A binder for this site on the PH domain of rat kinesin-like protein KIF1B has a mixed surface to satisfy. The target's strands present aromatic and aliphatic side chains close to charged ones, along with backbone groups that can form hydrogen bonds. Covering the greasy parts also takes water away from their polar neighbours, which then need new partners.

The target sequence is: VVSKKGYLHFKEPLSSNWAKHFVVVRRPYVFIYNSDKDPVERGIINLSTAQVEYSEDQQAMLKTPNTFAVCTKHRGVLLQALNDKDMNDWLYAFNPLLA

The starting binder is an antibody Fv: VH: EVQLVESGGGLVQPGGSLRLSCAASGFDFNLDTMNWVRQAPGKGLEWVGEIRSTYNSYTTHYAESVKGRFTISRDDSKNSLYLQMNSLKTEDTAVYYCARRQIRDIGEEGGGTRFGPWGQGTTVTVSS VL: DIVMTQTPLSLSVTPGQPASISCKSSQSLVDPDGRTYLNWVLQKPGQSPQRLIYEVSNRDSGVPDRFSGSGSGTDFTLKISRVEAEDVGVYYCMQTYDYPTFGQGTKLEIK

Here is the predicted structure of the unmutated complex.
Amino acid sequence: VVSKKGYLHFKEPLSSNWAKHFVVVRRPYVFIYNSDKDPVERGIINLSTAQVEYSEDQQAMLKTPNTFAVCTKHRGVLLQALNDKDMNDWLYAFNPLLA
Amino acid sequence: EVQLVESGGGLVQPGGSLRLSCAASGFDFNLDTMNWVRQAPGKGLEWVGEIRSTYNSYTTHYAESVKGRFTISRDDSKNSLYLQMNSLKTEDTAVYYCARRQIRDIGEEGGGTRFGPWGQGTTVTVSS
Amino acid sequence: DIVMTQTPLSLSVTPGQPASISCKSSQSLVDPDGRTYLNWVLQKPGQSPQRLIYEVSNRDSGVPDRFSGSGSGTDFTLKISRVEAEDVGVYYCMQTYDYPTFGQGTKLEIK
């Protein structure tokens, strides 16, 4: 069952750039694609071992609103939603206890 | 250890049918896209088709040369991949390999997807 | 479909000498996050294909460092610095950016 799908921006690890990806949440997994027509899964997040983090201090320091982090066993990944409403929907999809 | 073992090859007449199997072990089979690749005698590698995971509704895609005649399926409870071949032609004669398209964690070094390993292959001969 | 073109299709090399294989793709294999989905596969005589290089230049586990890959965008090269007898076989470039496609193969033989 798909909890949410749509586009999110991912912070690239070694640059100031962001990459747009199509994201499909099917708990406990998040599947990452280049677009909604992409036949190739570009990556996965296992939500049973990852932590979703949101920091108001980080928001205040950064000029990137609607940003949250997902910490996988390999590294943290910054994601940016479209707006406040979209942000809350994504946070709930990643972790229903954040609602 | 990741292992893929194909079986079910044999000799079949043109117009006949054959079903190949690929038994998988050593990885989380249900997360990955699985592929069939074939190699005609003395020729190069040719992609046959794929079946995506349950998380993409087991959608399938095929090379044009086999579309409408071949059907890929999978049984995640048995860690098995299948290729149903119908209306076989002499040009379908080949060694058939199964191969994994591994999904990797988005943060993992070395890529988001990696193709391989390959099975040892099973031989299909379509001949009068 | 993304067409992969290899040159040469056949290569005969004296042991200890270098070898170079070229691969061109009909379109860029780079996705938006900077990954390049070009791989090299070796099929030794009588064996199934085996992984050699992934993402242009990364050697798969157990691959000797005499093998190196390079290139960008649409033009790629596999080099063997000193060919050994065990290197004989057919080398394929393949892309996994989309539905997989393969080059025609380059048969490497020892003189």
């Amino acid at each position: 069952v798909v909890s949410k799908k749509g586009y999110l921006h991912f912070k690239e690890p070694l640059s100031s750039n962001w990459a747009k990806h199509f994201v499909v949440v099917r708990r406990p997994y998040v599947f990452i694609y280049n677009s909604d027509k992409d036949p190739v899964e570009r990556g996965i997040i296992n939500l049973s071992t990852a932590q979703v983090e949101y920091s108001e201090d980080q928001q205040a320091m950064l000029k990137t609103p609607n940003t949250f982090a997902v910490c996988t066993k390999h590294r943290g990944v910054l994601l940016q939603a479209l707006n406040d409403k979209d942000m809350n929907d994504w946070l709930y999809a990643f972790n229903p206890l954040l609602a | 250890e990741v292992q893929l073992v194909e079986s079910g090859g044999g000799l079949v007449q043109p117009g006949g049918s054959l079903r190949l199997s690929c038994a998988a072990s050593g990885f989380d089979f249900n997360l990955d896209t699985m592929n069939w690749v074939r190699q005609a005698p003395g020729k190069g590698l040719e992609w046959v088709g794929e079946i995506r995971s349950t998380y993409n509704s087991y959608t399938t895609h095929y090379a044009e040369s086999v579309k409408g005649r071949f059907t890929i399926s999978r049984d995640d409870s048995k860690n098995s991949l299948y290729l149903q071949m119908n209306s076989l032609k002499t040009e379908d004669t080949a060694v058939y390999y199964c191969a994994r398209r591994q999904i990797r964690d988005i943060g993992e070094e070395g890529g988001g997807t990696r193709f391989g390993p390959w099975g040892q292959g099973t031989t299909v001969t379509v001949s009068s | 479909d993304i067409v992969m073109t290899q040159t040469p299709l056949s290569l005969s090399v004296t042991p200890g000498q270098p070898a170079s294989i070229s691969c061109k793709s009909s379109q860029s294999l780079v996705d938006p996050d900077g990954r390049t989905y070009l791989n090299w596969v070796l099929q030794k005589p009588g064996q199934s294909p085996q992984r050699l290089i992934y993402e242009v230049s990364n050697r798969d586990s157990g691959v000797p460092d005499r093998f190196s890959g390079s290139g960008s965008g649409t033009d790629f090269t596999l080099k063997i610095s000193r060919v050994e007898a065990e290197d004989v076989g057919v080398y394929y470039c393949m892309q996994t950016y989309d539905y997989p496609t393969f080059g025609q193969g380059t048969k490497l033989e020892i003189k």

Heavy-chain residues carry the prefix H:, light-chain residues L:, and target residues no prefix. Numbering runs sequentially along each chain and follows no antibody scheme. All structures and binding outcomes here come from computation, and none is measured.

In the starting model, CDR-H2 lies against R26, Y29 and F31 and makes polar contacts with Y33 and E41. CDR-H3 pairs its backbone with that of I44, while the light chain meets H21, N34, P39 and R42. Each trial alters the best design so far and is compared with it.

Trial 1 combines Y to T at position H:55 with D to Y at position L:31. H:Y55 rests against R26, Y29 and F31 and hydrogen bonds to R26 through its backbone, whereas L:D31 only grazes N34 and R42. The pair is predicted to bind far worse and is dropped. No reliable bound structure emerges. Losing the well-packed tyrosine ring is a plausible cause, though the two substitutions cannot be separated here.

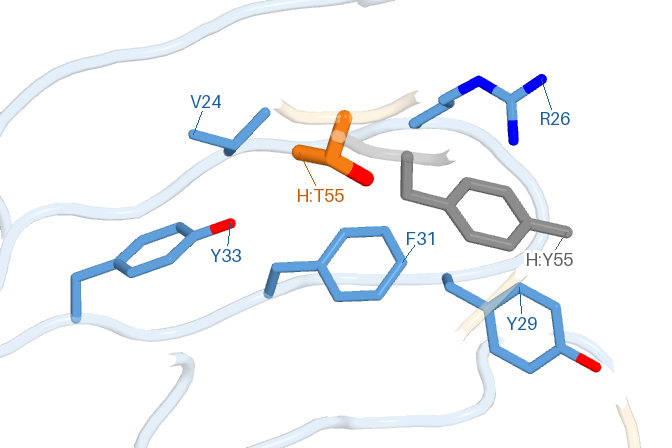
Y to T at position H:55 beside V24, R26, Y29, F31 and Y33, with the old side chain in gray, the new one in orange and target residues in blue. These views use one predicted model apiece and draw its polar contacts as dashes; the text goes by what most predictions agree on, which may be fewer bonds.

Trial 2 substitutes T to P at position H:113, where threonine touches V40. The change is predicted to be neutral, and threonine stays. Proline makes no lasting target contact and H:D105 lets go of T72, while H:I106 picks up V77. Either these shifts offset each other or the V40 contact is worth little.

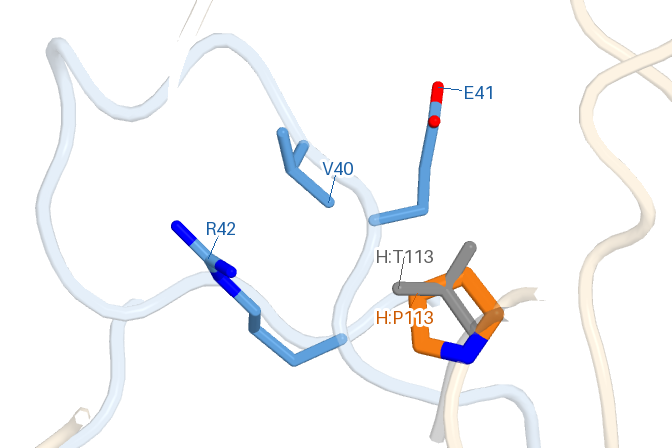
T to P at position H:113, near V40, E41 and R42.

Trial 3 makes R to N at position H:104, a residue that forms a backbone-to-backbone hydrogen bond with I44. This is expected to reduce affinity and is not kept. The variant cannot be placed on the target with confidence. Asparagine has the same backbone groups as arginine, so the original contact does not explain the loss.

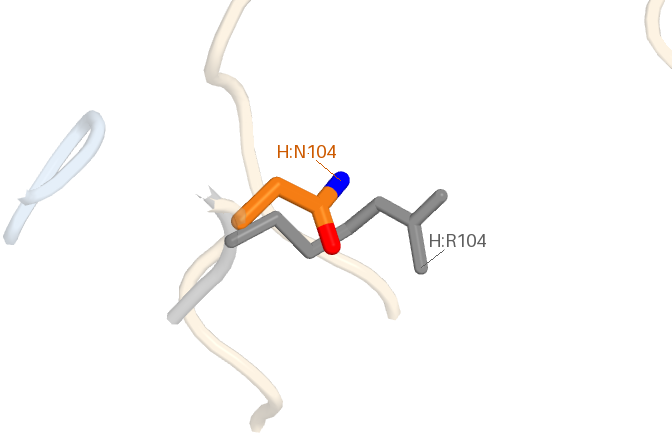
R to N at position H:104, with no target residue near enough to draw.

Trial 4 introduces S to D at position H:57, where serine just brushes R26. The variant is predicted to bind better and becomes the best design so far. Aspartate forms a salt bridge with R26, although L:D33 stops packing against H21. The gain probably comes from placing a negative charge beside an arginine that CDR-H2 already holds through backbone hydrogen bonds.

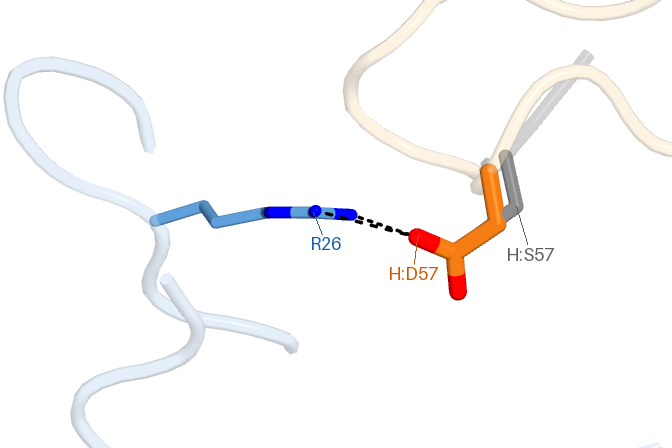
S to D at position H:57, next to R26.

Trial 5 changes I to A at position H:103, which lies against E41 and I44. Predicted binding is about the same, so isoleucine remains. Alanine still reaches I44 but loses E41, suggesting that the extra bulk of isoleucine adds little.

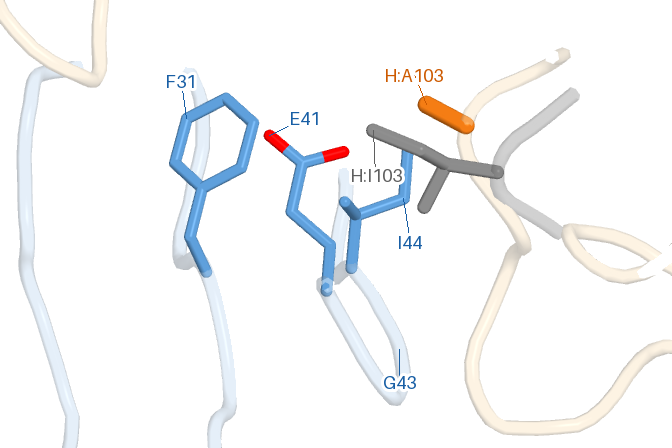
I to A at position H:103, among F31, E41, G43 and I44.

Trial 6 pairs R to Q at position H:101 with D to V at position H:105. The arginine hardly reaches V40, while the aspartate sits against T72 and H74 and hydrogen bonds to T72. Together they are predicted to be deleterious, and neither is kept. Glutamine stays marginal, and valine contacts I44 instead of T72 and H74. Nearby, H:I106 trades F10 for G43 and I44, the H:G107 backbone bonds to T72, and H:E108 leaves H74. This reshuffling may be costly, but neither substitution can be blamed alone.

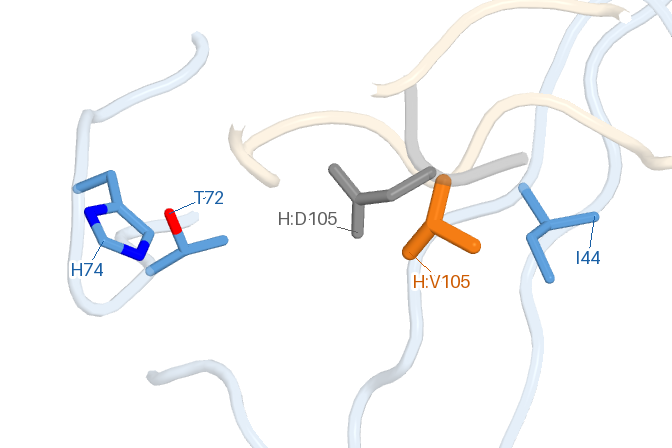
D to V at position H:105, with I44, T72 and H74.

Trial 7 makes Y to L at position H:55, replacing the ring that meets R26, Y29 and F31. This is expected to reduce affinity sharply, and tyrosine stays. Again there is no dependable bound structure, this time after a single substitution. Hydrophobicity alone seems insufficient: a flat ring can lie against aromatic side chains and arginine in a way that branched leucine cannot.

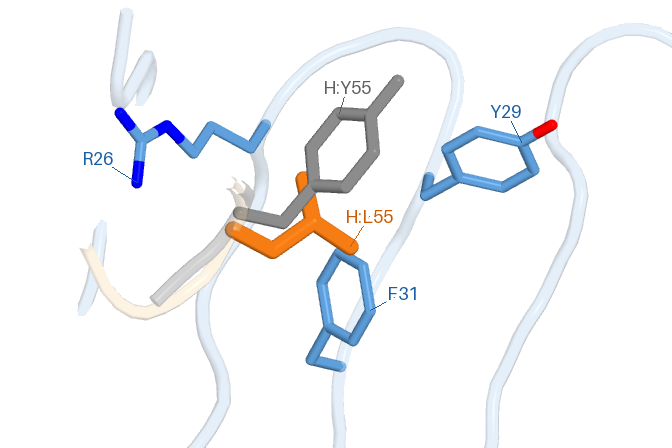
Y to L at position H:55, overlaid on the earlier design's pose beside R26, Y29 and F31.

Trial 8 brings together R to K at position H:104 and D to S at position L:98. The arginine bonds to I44 through its backbone, and the aspartate skims P39 and V40. The combination is predicted to be beneficial, and both substitutions join H:D57 in the best design so far. Lysine keeps the backbone bond and serine remains just as peripheral, so the contacts reveal neither why the pair helps nor which member matters.

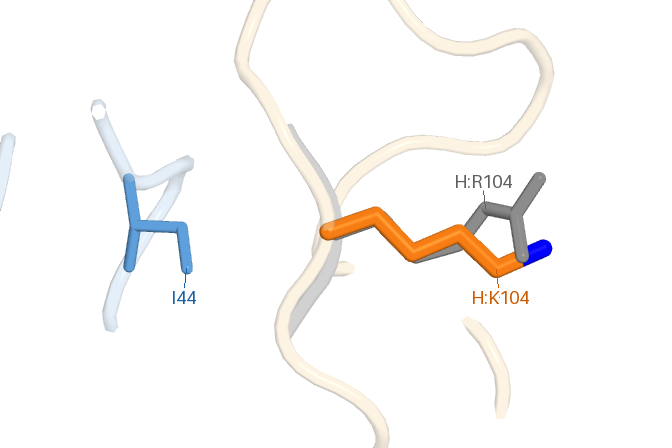
R to K at position H:104, alongside I44.

Trial 9 tests I to V at position H:103, which still touches E41 and I44. No real change in affinity is expected, and the variant is set aside. Valine keeps both contacts. As with alanine, a smaller side chain appears adequate here.

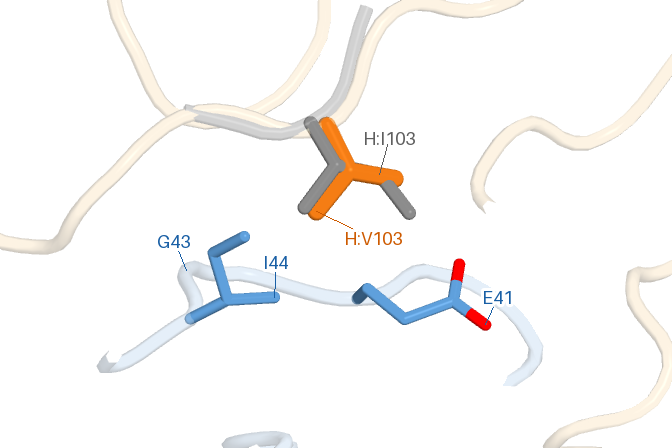
I to V at position H:103, near E41, G43 and I44.

Trial 10 substitutes Y to F at position L:97, whose backbone hydrogen bonds to R42. The substitution is predicted to be neutral and is not adopted. Phenylalanine preserves that bond, and the tyrosine hydroxyl looks dispensable.

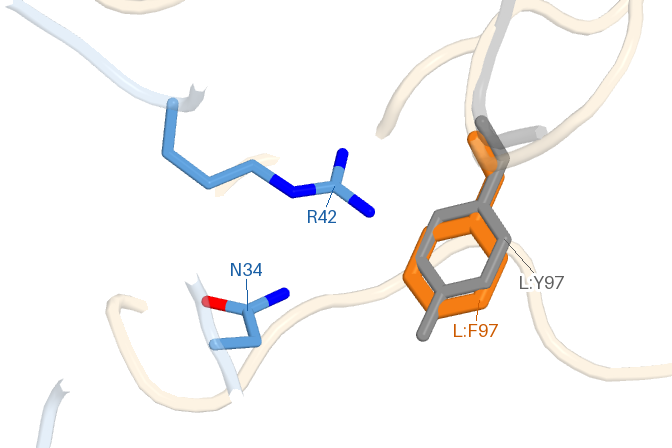
Y to F at position L:97, with N34 and R42.

Trial 11 makes D to S at position L:33. This aspartate hydrogen bonds to H21 but also sits near the similarly charged E12. The variant is predicted to bind about equally well, so aspartate stays. Serine only grazes E12, A19 and H21. Elsewhere, L:D31 gains contact with N34 and H:T54 loses its backbone bond to R26. Relief from charge repulsion may roughly balance the lost hydrogen bonds.

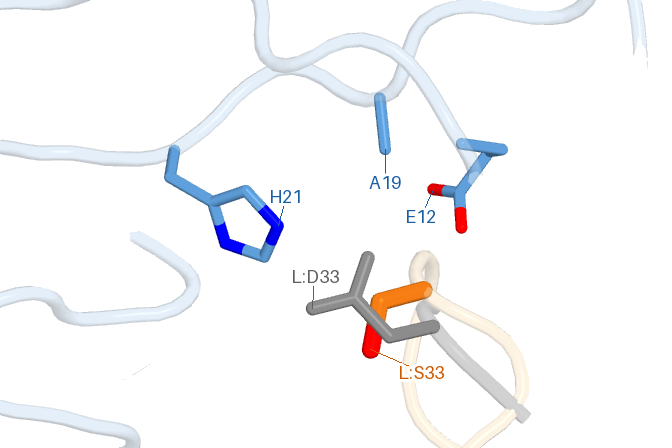
D to S at position L:33, beside E12, A19 and H21.

Trial 12 combines N to M at position H:56 with D to T at position H:105. The asparagine hydrogen bonds to Y33 and E41, and the aspartate now rests on H74. The pair is predicted to bind worse and is discarded. Methionine lies against V24, F31 and Y33, and threonine moves to I44. Among other shifts, H:R52 leaves P39 and bonds to Y33. The added nonpolar contact may not repay the loss of asparagine's hydrogen bonds, though the threonine could also contribute.

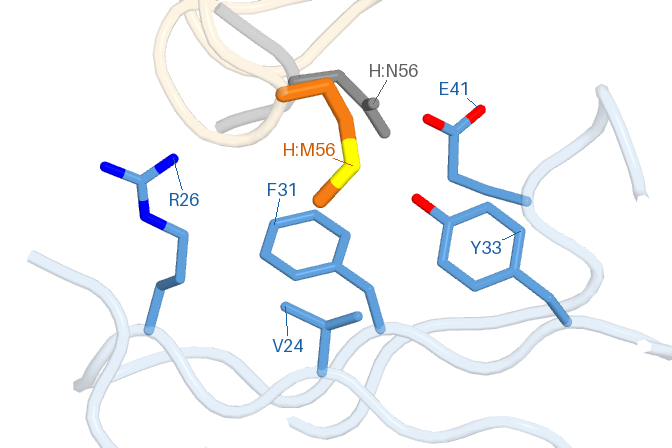
N to M at position H:56, among V24, R26, F31, Y33 and E41.

Trial 13 makes I to F at position H:106 and Y to E at position L:97. The isoleucine nestles against I32, I45 and V77 and pairs with the I44 backbone, while the tyrosine's backbone bonds to R42. The result is predicted to be strongly deleterious, and both are rejected. Yet both backbone bonds survive, phenylalanine reaches F10, I32, G43 and V77, and glutamate forms a salt bridge with R42. The surroundings change too: L:D31 engages N34 and R42, and H:G112 bonds to the R42 backbone, while L:Y37 loses R42 and L:D33 loses its bond to H21. The new contacts may come at the price of a poorer overall fit.

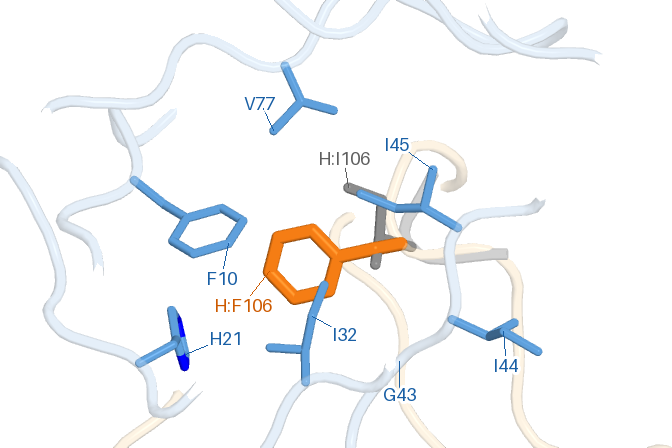
I to F at position H:106, with surrounding residues including F10, I32, I44, I45 and V77.

Trial 14 changes R to F at position H:52. Arginine lies against P39, hydrogen bonds to its backbone and forms a salt bridge with E41. The substitution is expected to reduce affinity and is dropped. Phenylalanine touches both residues but supplies neither charge nor a hydrogen-bond donor, which probably makes it a poor partner for them.

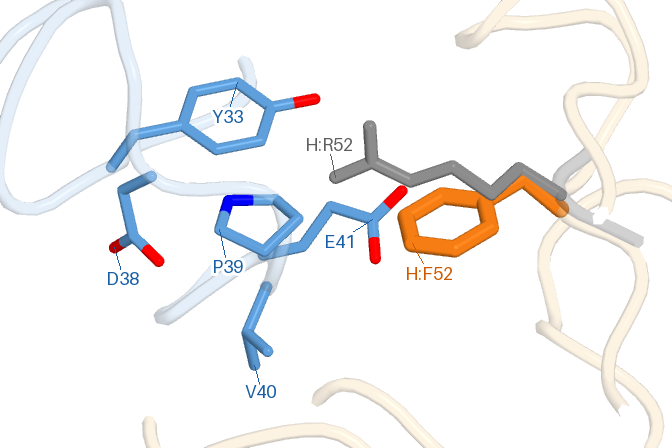
R to F at position H:52, near Y33, D38, P39, V40 and E41.

Trial 15 pairs I to M at position H:103, which contacts E41 and I44, with Y to V at position L:97, the backbone partner of R42. This variant is predicted to bind far worse and is not kept. Methionine adds contact with F31, and valine retains the backbone bond. The same rearrangement seen in trial 13 appears around R42, N34 and H21. Both variants remove the ring at L:97, whereas phenylalanine there is tolerated, so the ring may help organize this region. Neither trial isolates that effect.

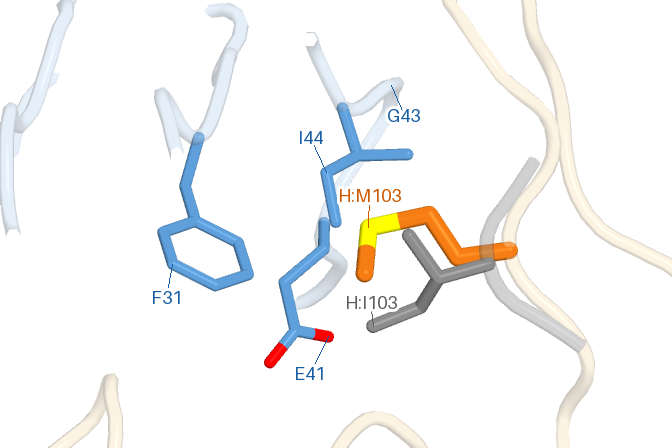
I to M at position H:103, with F31, E41, G43 and I44.

Trial 16 introduces K to Y at position H:104 and D to V at position H:105. Lysine pairs with the I44 backbone, and aspartate touches H74. The combination is predicted to be neutral and is not carried forward. Tyrosine keeps the backbone bond, contacts G43 and hydrogen bonds to R75, while valine scarcely reaches I44 and N46. Neighbouring loop contacts shift as well. Since the other pairs that replace H:D105 fare worse, tyrosine may be offsetting a cost, but that remains uncertain.

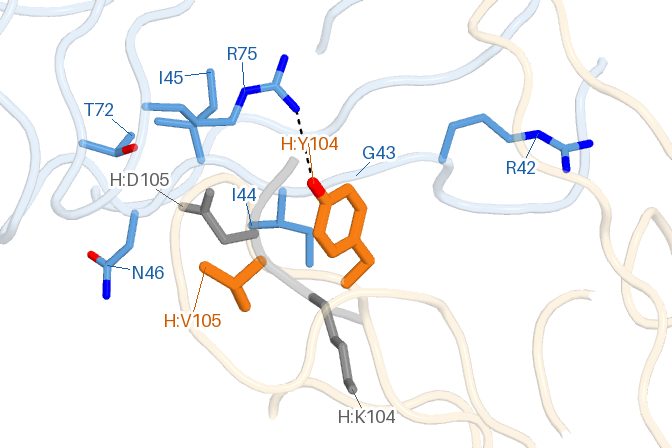
K to Y at position H:104 and D to V at position H:105, beside the stretch from R42 to N46, T72 and R75.

Trial 17 makes R to V at position H:52, removing the arginine that bonds to P39 and E41. The variant is predicted to bind worse, and arginine stays. Valine retains only a faint contact with E41. With both a large and a small nonpolar replacement falling short, arginine's long polar reach is the likely asset.

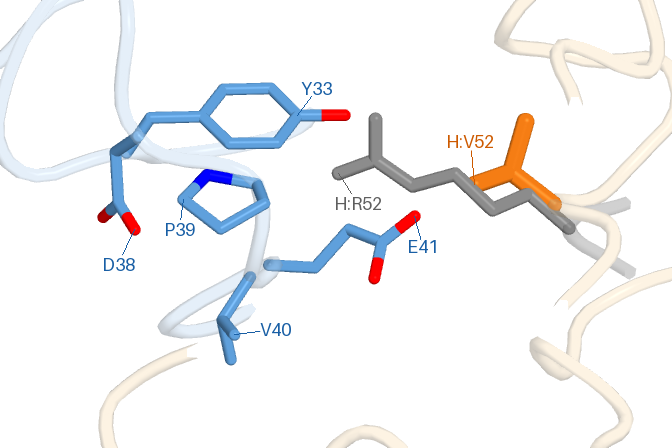
R to V at position H:52, with Y33, D38, P39, V40 and E41.

Trial 18 substitutes G to L at position H:107, where glycine lightly touches H74 and R75. This is expected to enhance affinity greatly and becomes the best design so far. Leucine settles against I45, V70, C71, T72, R75, G76 and V77, and its backbone hydrogen bonds to T72. H:D105 shifts from H74 to I45 and the N46 backbone, H:E108 leaves H74, and H:K104 loses its bond to I44. Burying a nonpolar side chain where glycine has none probably outweighs those losses.

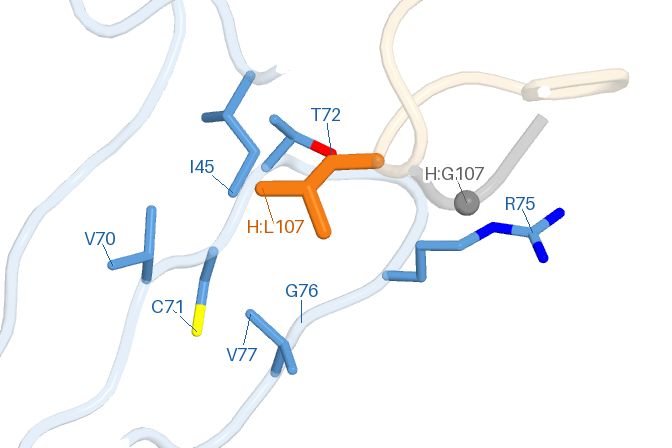
G to L at position H:107, among I45, V70, C71, T72, R75, G76 and V77.

The overall best design carries S to D at position H:57, R to K at position H:104, G to L at position H:107 and D to S at position L:98. It is predicted to bind far better than the start, with a confidently modelled interface.

Its sequence is: VH: EVQLVESGGGLVQPGGSLRLSCAASGFDFNLDTMNWVRQAPGKGLEWVGEIRSTYNDYTTHYAESVKGRFTISRDDSKNSLYLQMNSLKTEDTAVYYCARRQIKDILEEGGGTRFGPWGQGTTVTVSS VL: DIVMTQTPLSLSVTPGQPASISCKSSQSLVDPDGRTYLNWVLQKPGQSPQRLIYEVSNRDSGVPDRFSGSGSGTDFTLKISRVEAEDVGVYYCMQTYSYPTFGQGTKLEIK

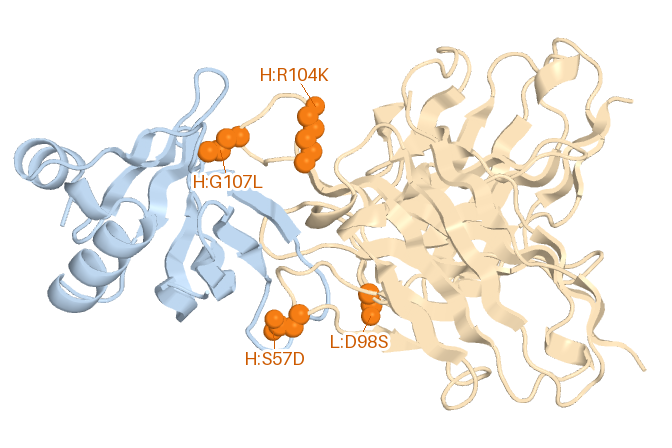
The whole final complex, with the target in pale blue, the binder in pale orange and side chains that differ from the start as orange spheres.

The predictions favor a binder with a leucine at H:107 to cover the patch around I45, V70 and V77, and a tyrosine at H:55 against R26, Y29 and F31. In the final model, H:I106 also ties CDR-H3 to the I44 backbone. Around these anchors, the predictions favor matched polar groups: an acid at H:57 for R26, arginine at H:52 near P39 and E41 (though its salt bridge is absent from the final model), and probably asparagine at H:56 for Y33 and E41. An aromatic ring at L:97 looks worth keeping, while H:K104 and L:S98 are supported only as a pair.

There is predicted room for smaller side chains at H:103, serine at L:33 and proline at H:113. What the predictions discourage is removing the H:55 ring, putting asparagine at H:104, or exchanging the polar partners of E41 for nonpolar ones. On this surface, the clearest modelled gains come from giving a scarcely engaged position the chemistry that its target neighbours call for.